# Fitting a minibinder to a B12-binding domain

The starting design is a 69-residue minibinder with three helices, lying against a mostly helical surface of a B12-binding domain-containing protein from Streptomycetaceae. Every structure and outcome here is computed, and none has been tested at the bench.

Target (possibly one domain of the protein): MSTDATLDVIVSGTESDSHTWNLVFLQLQLEDWGHRVRNLGPCLPGAELAAECRREAPDLIVLSSVNGHGESDGLSAVAELRAVPELADTPIVIGGKLGTGRQLQAGAGGGGGESMTRRLLDAGFSAVFHESAGLPEFERYVSALGAVKAGRTGRVLEELRAAPTP

Starting design: MSVPEIFISIRRELAEIGDDRELRRAFLDDFREFLEEIDEEGGDPDEYVEEMLREFREAIEERRRRRRQ

Folding the sequences together gives this model.
Amino acid sequence: MSTDATLDVIVSGTESDSHTWNLVFLQLQLEDWGHRVRNLGPCLPGAELAAECRREAPDLIVLSSVNGHGESDGLSAVAELRAVPELADTPIVIGGKLGTGRQLQAGAGGGGGESMTRRLLDAGFSAVFHESAGLPEFERYVSALGAVKAGRTGRVLEELRAAPTP
Amino acid sequence: MSVPEIFISIRRELAEIGDDRELRRAFLDDFREFLEEIDEEGGDPDEYVEEMLREFREAIEERRRRRRQ
Repeated sequence: MSTDATLDVIVSGTESDSHTWNLVFLQLQLEDWGHRVRNLGPCLPGAELAAECRREAPDLIVLSSVNGHGESDGLSAVAELRAVPELADTPIVIGGKLGTGRQLQAGAGGGGGESMTRRLLDAGFSAVFHESAGLPEFERYVSALGAVKAGRTGRVLEELRAAPTP
Repeated sequence: MSVPEIFISIRRELAEIGDDRELRRAFLDDFREFLEEIDEEGGDPDEYVEEMLREFREAIEERRRRRRQ
């Protein structure tokens, strides 16, 4: 019996990115980990993503971009999503090839990727996963969310079960 | 092969691997690497899907052989 809960996960491309294969990979990976996935496809404007999340709020929102414009598209999308009150505490993450090599190497010591990550987090993302090197971290992140969802449910049940008075 | 049909194929391959999480992770990692390589070259993944699946099956069988040795 698993102690982790199944998550309802939205997977979405970004508005300027027509790639679909990375979304297929994410869906297959999340399903292999035991979660339910709504794959909303490529080229999705943030307003349409927000509308689907309002219709049925997910446990996790995963954006993926591989065309090098992920920061710009991501910043626009997360602004739309965080404007939805039902999503105020919902984890929203972004991953993939989020910038060009120049953008990622910009700054002293090649710290462009760290600056991009900070900007995305400041804008409302819960986590940022760069390229394939971020997949182990993504797996741990998703596993932790499943454990939290299961533990919250279990804690509520225990609180409703009053101890006998002495 | 359309996107929905490749889902069926990949899910079938994962099911044939079974409960071995390391082999399923390796299979999905190979699939991701294939997608990244095709994207970097500007190619069309649909032109190579069947060859890709054959190569992935061979890689999984090789990993199984190494683990039995």

The binder's second helix supplies most of the contacts, laying Leu28, Phe31, Arg32 and Leu35 along a target stretch that includes Trp21, Phe25 and Leu28. From the first helix, Phe7 and Ile10 also reach the target's Leu28, while binder Arg24 forms a salt bridge with target Asp32.

Mutations always name binder residues. Each round is compared with the working design, the best so far.

## Round 1: D30L

Binder Asp30, in the second helix, has no steady contact with the target. Does a leucine here matter?

Result: Predicted affinity decreases, and the mutation is dropped. Leu30 makes no steady contact either, but the binder shifts and its Phe7 loses target Val24, Gln27 and Leu28. The effect is probably indirect.

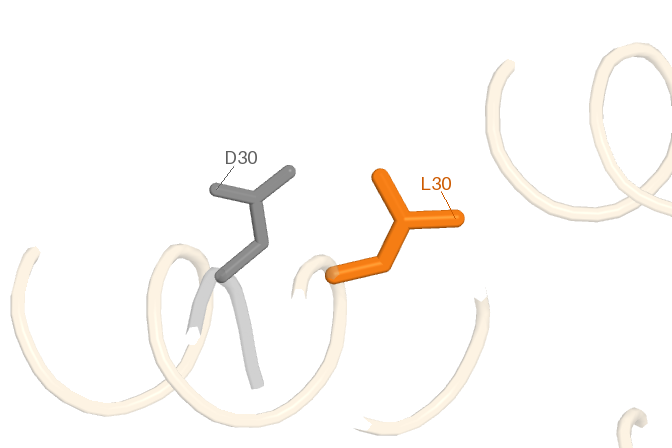
D30L, with no target residue near enough to draw; close-ups show old side chains in gray, new ones in orange and target residues in blue. Dashes in these pictures mark polar contacts in a single prediction; the text counts only contacts that most of the models share.

## Round 2: I6L/L14M/A15Y/D30L

Binder Leu14 grazes target Asp32, while Ile6, Ala15 and Asp30 have no steady partners. What happens when all four change?

Result: Predicted affinity increases, and this becomes the working design. Binder Leu6 now packs on target Trp21, as do Val3 and Ile10, while Phe7 and Ile10 leave the target's Leu28. Covering the broad tryptophan ring plausibly helps, though no single mutation can take the credit.

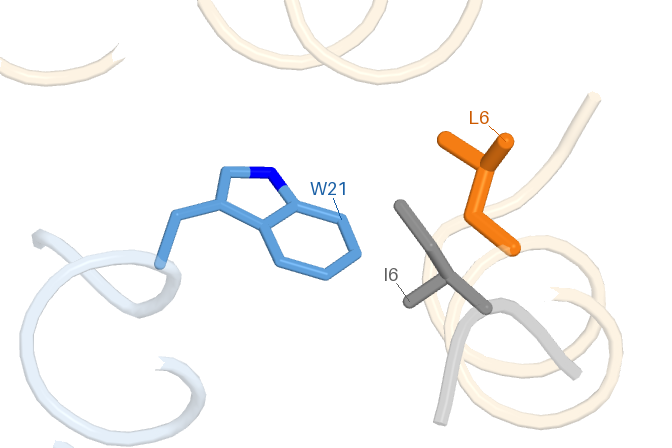
I6L beside target Trp21.

## Round 3: R32W/L35P

Binder Arg32 rests on target Phe25, and Leu35 on Trp21 and Phe25. How do tryptophan and proline fare?

Result: Predicted affinity decreases sharply, and no reliable pose emerges. Proline lacks a backbone hydrogen-bond donor and may disrupt the second helix, although the bulky tryptophan could also contribute.

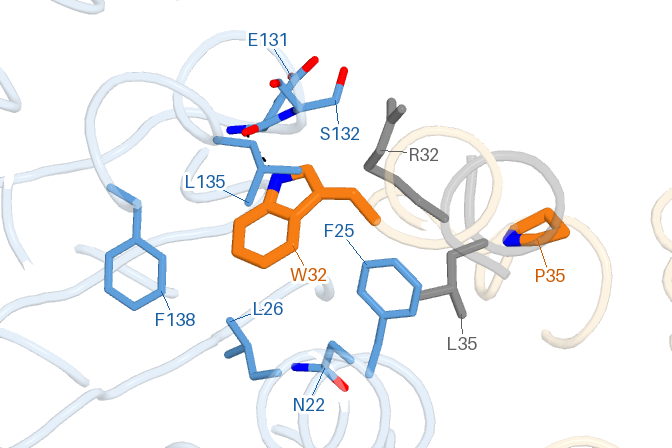
R32W/L35P near target Asn22, Phe25, Ser132 and Leu135.

## Round 4: L6F/R21Q/F31Y/E36K

Binder Leu6 touches target Trp21, and Phe31 nestles among Trp21, Val24, Phe25 and Leu28. Binder Glu36 hydrogen-bonds to target Ser132, while Arg21 has no steady partner. What do these replacements do?

Result: There is a large decrease in predicted affinity, with the binder's placement uncertain. Tyrosine may force a hydroxyl into an oily patch, but the other mutations cloud that reading.

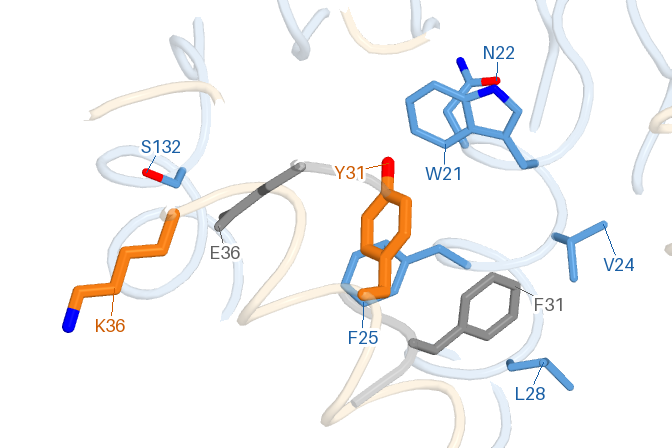
F31Y/E36K with target Trp21, Phe25, Leu28 and Ser132.

## Round 5: F7T/F31I

Binder Phe7 contacts target Val24, and Phe31 occupies the patch from Trp21 to Leu28. What follows from trading both rings for branched side chains?

Result: Predicted affinity decreases steeply, leaving no dependable pose. Isoleucine is hydrophobic, but may not fill the space a flat ring does. The share due to F7T is unknown.

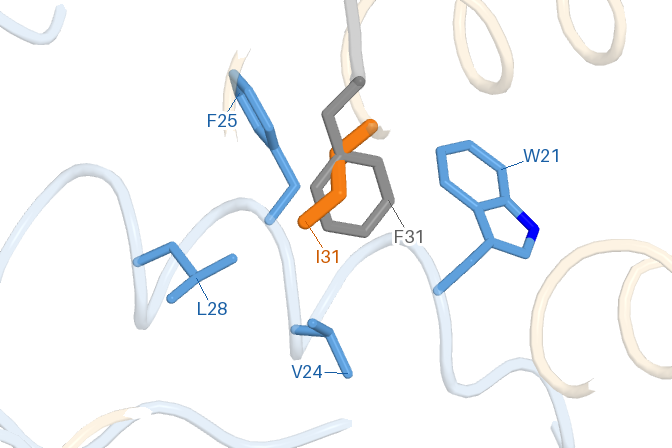
F31I among target Trp21, Val24, Phe25 and Leu28.

## Round 6: L28K/F31E/R32L/D39G

Binder Leu28 packs on target Phe25, Leu28, Gln29 and Asp32. Binder Phe31 and Arg32 also touch that Phe25, and Asp39 brushes target Val66 and Lys97. How does the interface respond to rearranged charges?

Result: The model cannot place the binder with confidence, and predicted affinity decreases greatly. Burying lysine and glutamate against nonpolar residues would be costly, a likely cause.

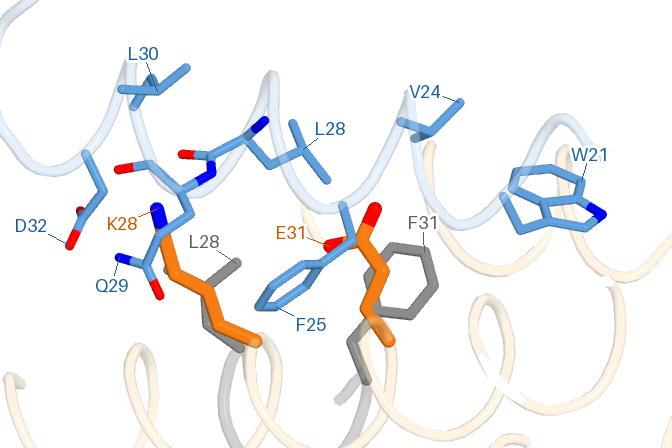
L28K/F31E, laid onto the earlier pose, near target Trp21, Phe25, Leu28 and Asp32.

## Round 7: D39V

Binder Asp39 only skims target Val66 and Lys97. What does valine alone do here?

Result: Predicted affinity decreases a great deal, with no trustworthy pose. Such faint contacts do not explain this. Lost attraction to the target's lysine, or valine's modest helix propensity, might matter.

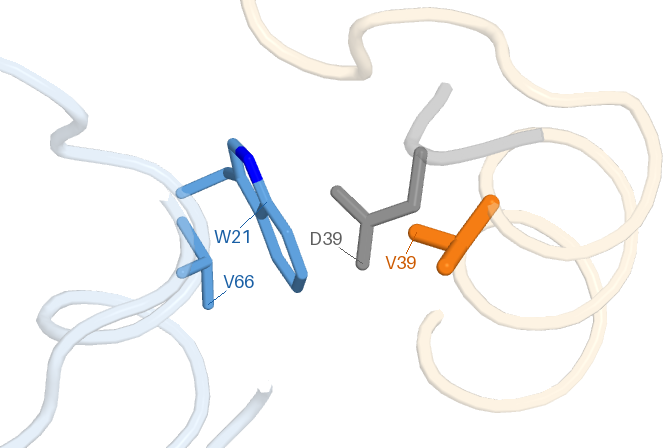
D39V near target Trp21 and Val66.

## Round 8: R21E/F31Y/L35M/D46P

Binder Phe31 and Leu35 both pack on target Trp21 and Phe25, Asp46 hydrogen-bonds to that tryptophan, and Arg21 lacks a steady contact. Where does this combination lead?

Result: It brings a steep decrease in predicted affinity and an unresolved pose. Three mutations alter the tryptophan's partners at once, and proline cannot supply the aspartate's hydrogen bond, so several causes are plausible.

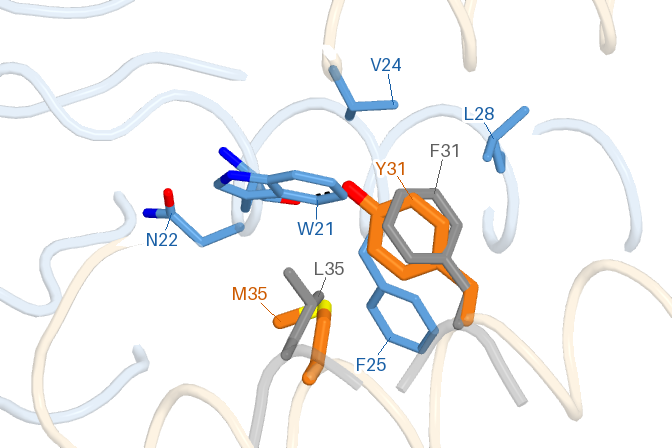
F31Y/L35M beside target Trp21, Asn22, Phe25 and Leu28.

## Round 9: V49I

Binder Val49, in the third helix, packs on target Trp21. What difference does one extra carbon make?

Result: An increase in predicted affinity carries the mutation forward. Ile49 keeps the tryptophan contact, and binder Leu35 gains target Asn22. The longer side chain probably fits more snugly against the ring.

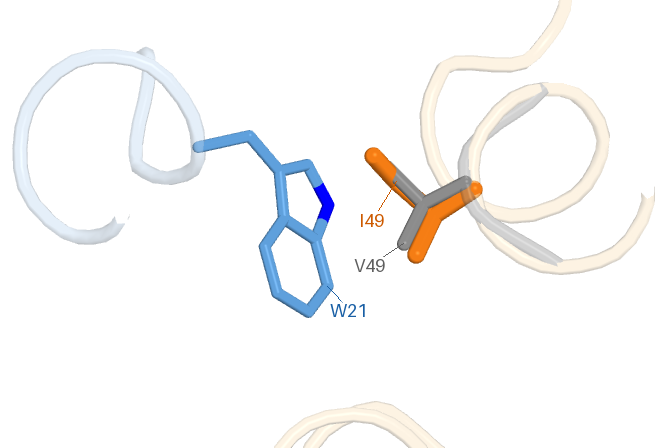
V49I beside target Trp21.

## Round 10: R24W/R32N

Binder Arg24 forms its salt bridge with target Asp32, and Arg32 lies on target Phe25 and Ser132. What if both arginines become neutral?

Result: Predicted affinity decreases markedly. Binder Trp24 hydrogen-bonds to target Asp32 and touches its Leu28, while Asn32 keeps only target Phe25. The pose shifts, and binder Leu6 and Ile10 lose target Trp21, which likely outweighs the new contacts.

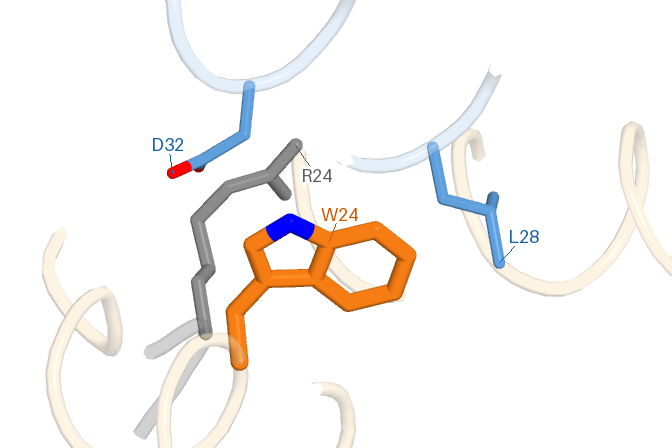
R24W with target Leu28 and Asp32.

## Round 11: L28N/F31H/D46E/I49T

Binder Leu28 and Phe31 cover target Phe25 and Leu28, while Asp46 and Ile49 meet target Trp21. How does a more polar set compare?

Result: No settled pose is found, and the decrease in predicted affinity is large. Replacing three hydrophobic side chains presumably leaves the target's nonpolar surface poorly matched.

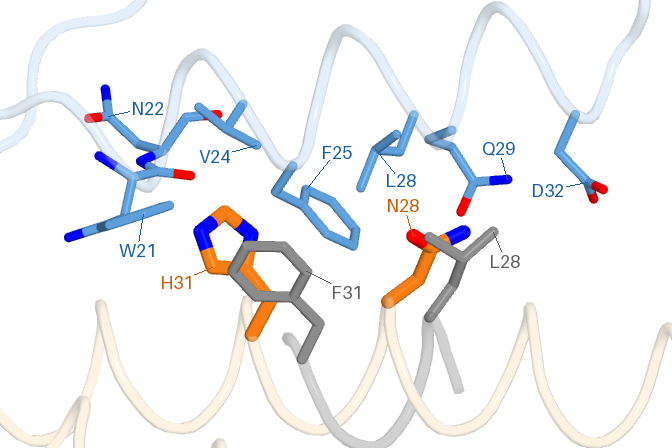
L28N/F31H, laid onto the earlier pose, near target Trp21, Phe25, Leu28 and Gln29.

## Round 12: V3T/I10V

Binder Val3 and Ile10 both touch target Trp21. What comes of making one more polar and the other smaller?

Result: Predicted affinity increases, and both mutations join the working design. Binder Thr3 has no steady contact, Val10 stays on target Trp21, and Phe7 now reaches it too. The pair may let the first helix settle better around the ring.

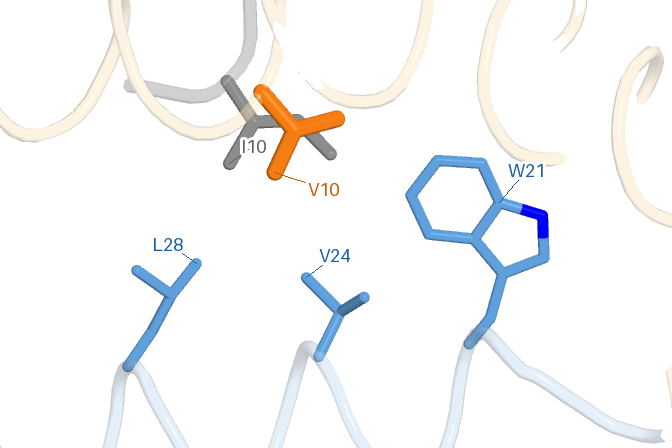
I10V near target Trp21, Val24 and Leu28.

## Round 13: R24M/F27Y/F31Y/I49V

Binder Arg24 pairs with target Asp32, Phe27 grazes target Leu28, and Phe31 and Ile49 contact target Trp21. What is the effect of these substitutions together?

Result: Predicted affinity decreases heavily, without a credible pose. Methionine cannot form the salt bridge, I49V undoes an earlier gain, and Phe31 acquires a hydroxyl. Any of these could contribute.

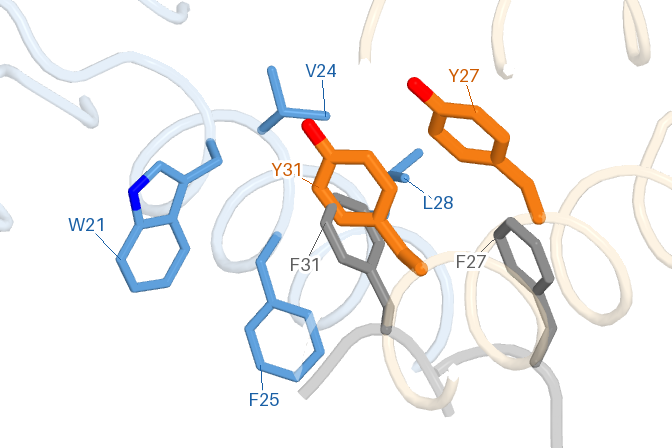
F27Y/F31Y with target Trp21, Val24, Phe25 and Leu28.

## Round 14: F7A/E36R

Binder Phe7 packs on target Thr20, Trp21 and Val24, and Glu36 hydrogen-bonds to target Ser132. What happens on removing the ring and reversing the charge?

Result: Predicted affinity holds about level, so the working design stays. Ala7 touches only target Trp21, and Arg36 has no steady partner. New contacts may compensate: binder Thr3 with target Trp21, Arg32 with Leu135, and a salt bridge from Asp39 to Lys97.

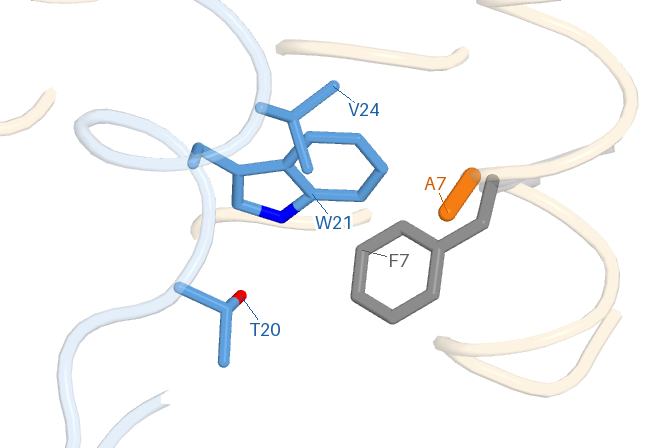
F7A beside target Thr20, Trp21 and Val24.

## Round 15: L6M/F27L

Binder Leu6 rests on target Trp21, and Phe27 lightly meets target Leu28. Are other hydrophobic side chains equivalent?

Result: A large decrease in predicted affinity follows. Neither new residue holds a target contact, the pose moves, and binder Phe7 and Val10 come off target Trp21. Shape seems to matter as well as hydrophobicity.

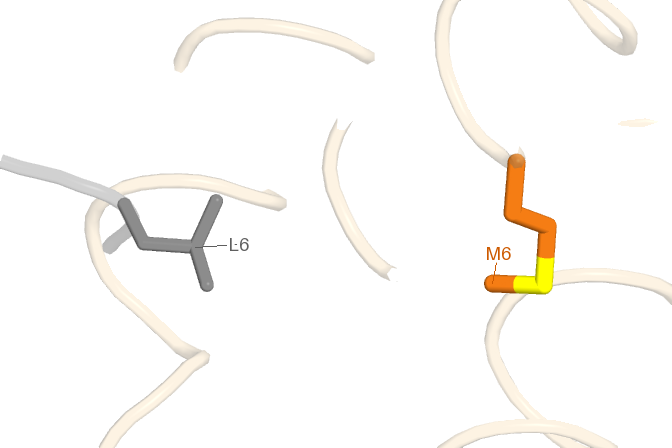
L6M, with the old binder laid onto the new pose and no target residue near enough to draw.

## Round 16: L6V/R32Y/L35Y/I49H

Binder Leu6, Leu35 and Ile49 surround target Trp21, and Arg32 touches target Phe25 and Ser132. How do a valine and three rings perform?

Result: Predicted affinity decreases substantially. Binder Tyr32 adds target Trp21 and Leu135, but Tyr35 keeps only the tryptophan, and Val6, Phe7, Val10 and His49 all lack contact with it. The added rings apparently cannot replace the earlier close packing.

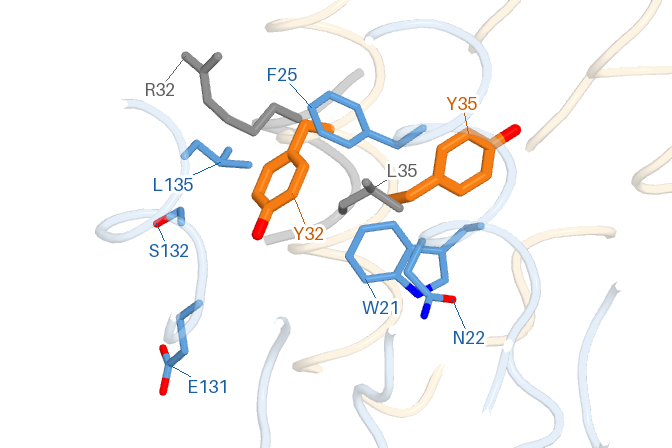
R32Y/L35Y near target Trp21, Phe25, Ser132 and Leu135.

## Round 17: F7M/R24Y/L35I/E36Q

Binder Phe7 and Leu35 contact target Trp21, while Arg24 and Glu36 pair with target Asp32 and Ser132. What do four neutral replacements bring?

Result: The pose becomes unreliable and predicted affinity decreases sharply. Since positions 7 and 36 tolerated joint change earlier, suspicion falls more on the lost salt bridge or the reshaped position 35.

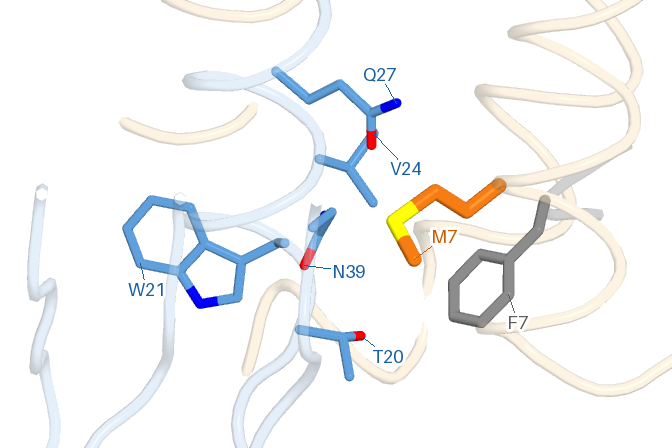
F7M near target Thr20, Trp21, Val24 and Gln27.

## Round 18: R24L

Binder Arg24 both packs against target Asp32 and balances its charge. How does leucine compare?

Result: Predicted affinity decreases by a wide margin. Leu24 still touches the aspartate but cannot form a salt bridge. Binder Arg21 forms one instead, apparently without making up the loss.

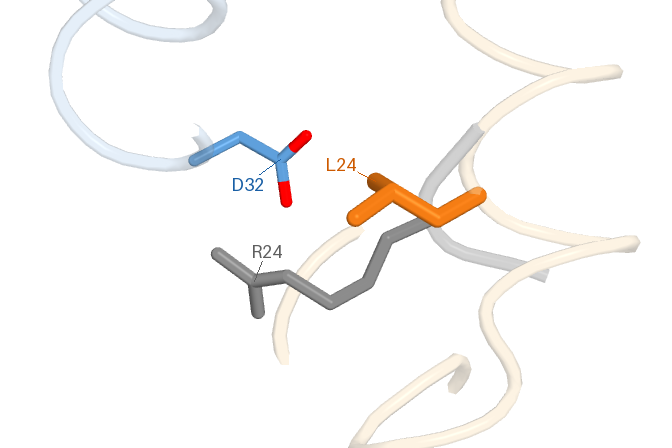
R24L beside target Asp32.

## The final design

The best design comes from round 12 and carries V3T/I6L/I10V/L14M/A15Y/D30L/V49I. Its interface is modelled with confidence, and its predicted affinity is far above that of the start.

Final design: MSTPELFISVRREMYEIGDDRELRRAFLDLFREFLEEIDEEGGDPDEYIEEMLREFREAIEERRRRRRQ

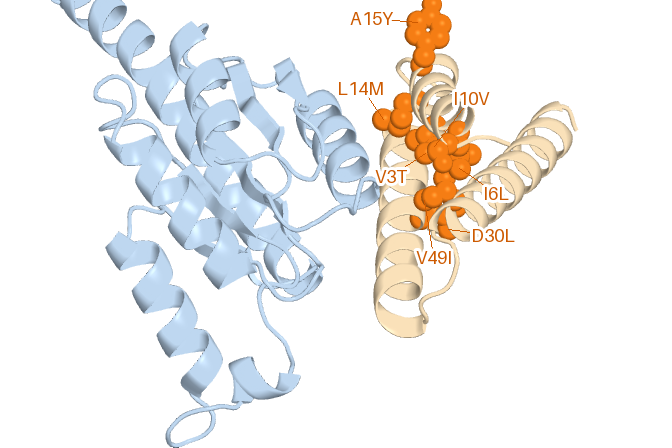
The final complex, with the target pale blue, the binder pale orange and the changed side chains as orange spheres.

## What this target wants

The predictions favor enclosing target Trp21 from all three binder helices, using Leu6, Phe7, Val10, Leu35 and Ile49, with a hydrogen bond from Asp46. Fit appears to matter: isoleucine outperforms valine at position 49.

They also favor binder Phe31 and Leu28 over the target's nonpolar patch around Phe25 and Leu28. Every variant replacing Phe31 loses its reliable pose, although each carries other mutations too. At the edges, single mutations support keeping binder Arg24, opposite target Asp32, and binder Asp39, whose role is unclear. Binder Arg32 and Glu36 cover target Ser132, but Glu36 and Phe7 look more negotiable.

The predictions argue against polar or charged side chains on the hydrophobic patch, proline in the contacting helices, and changes that pull the first helix off the target's tryptophan.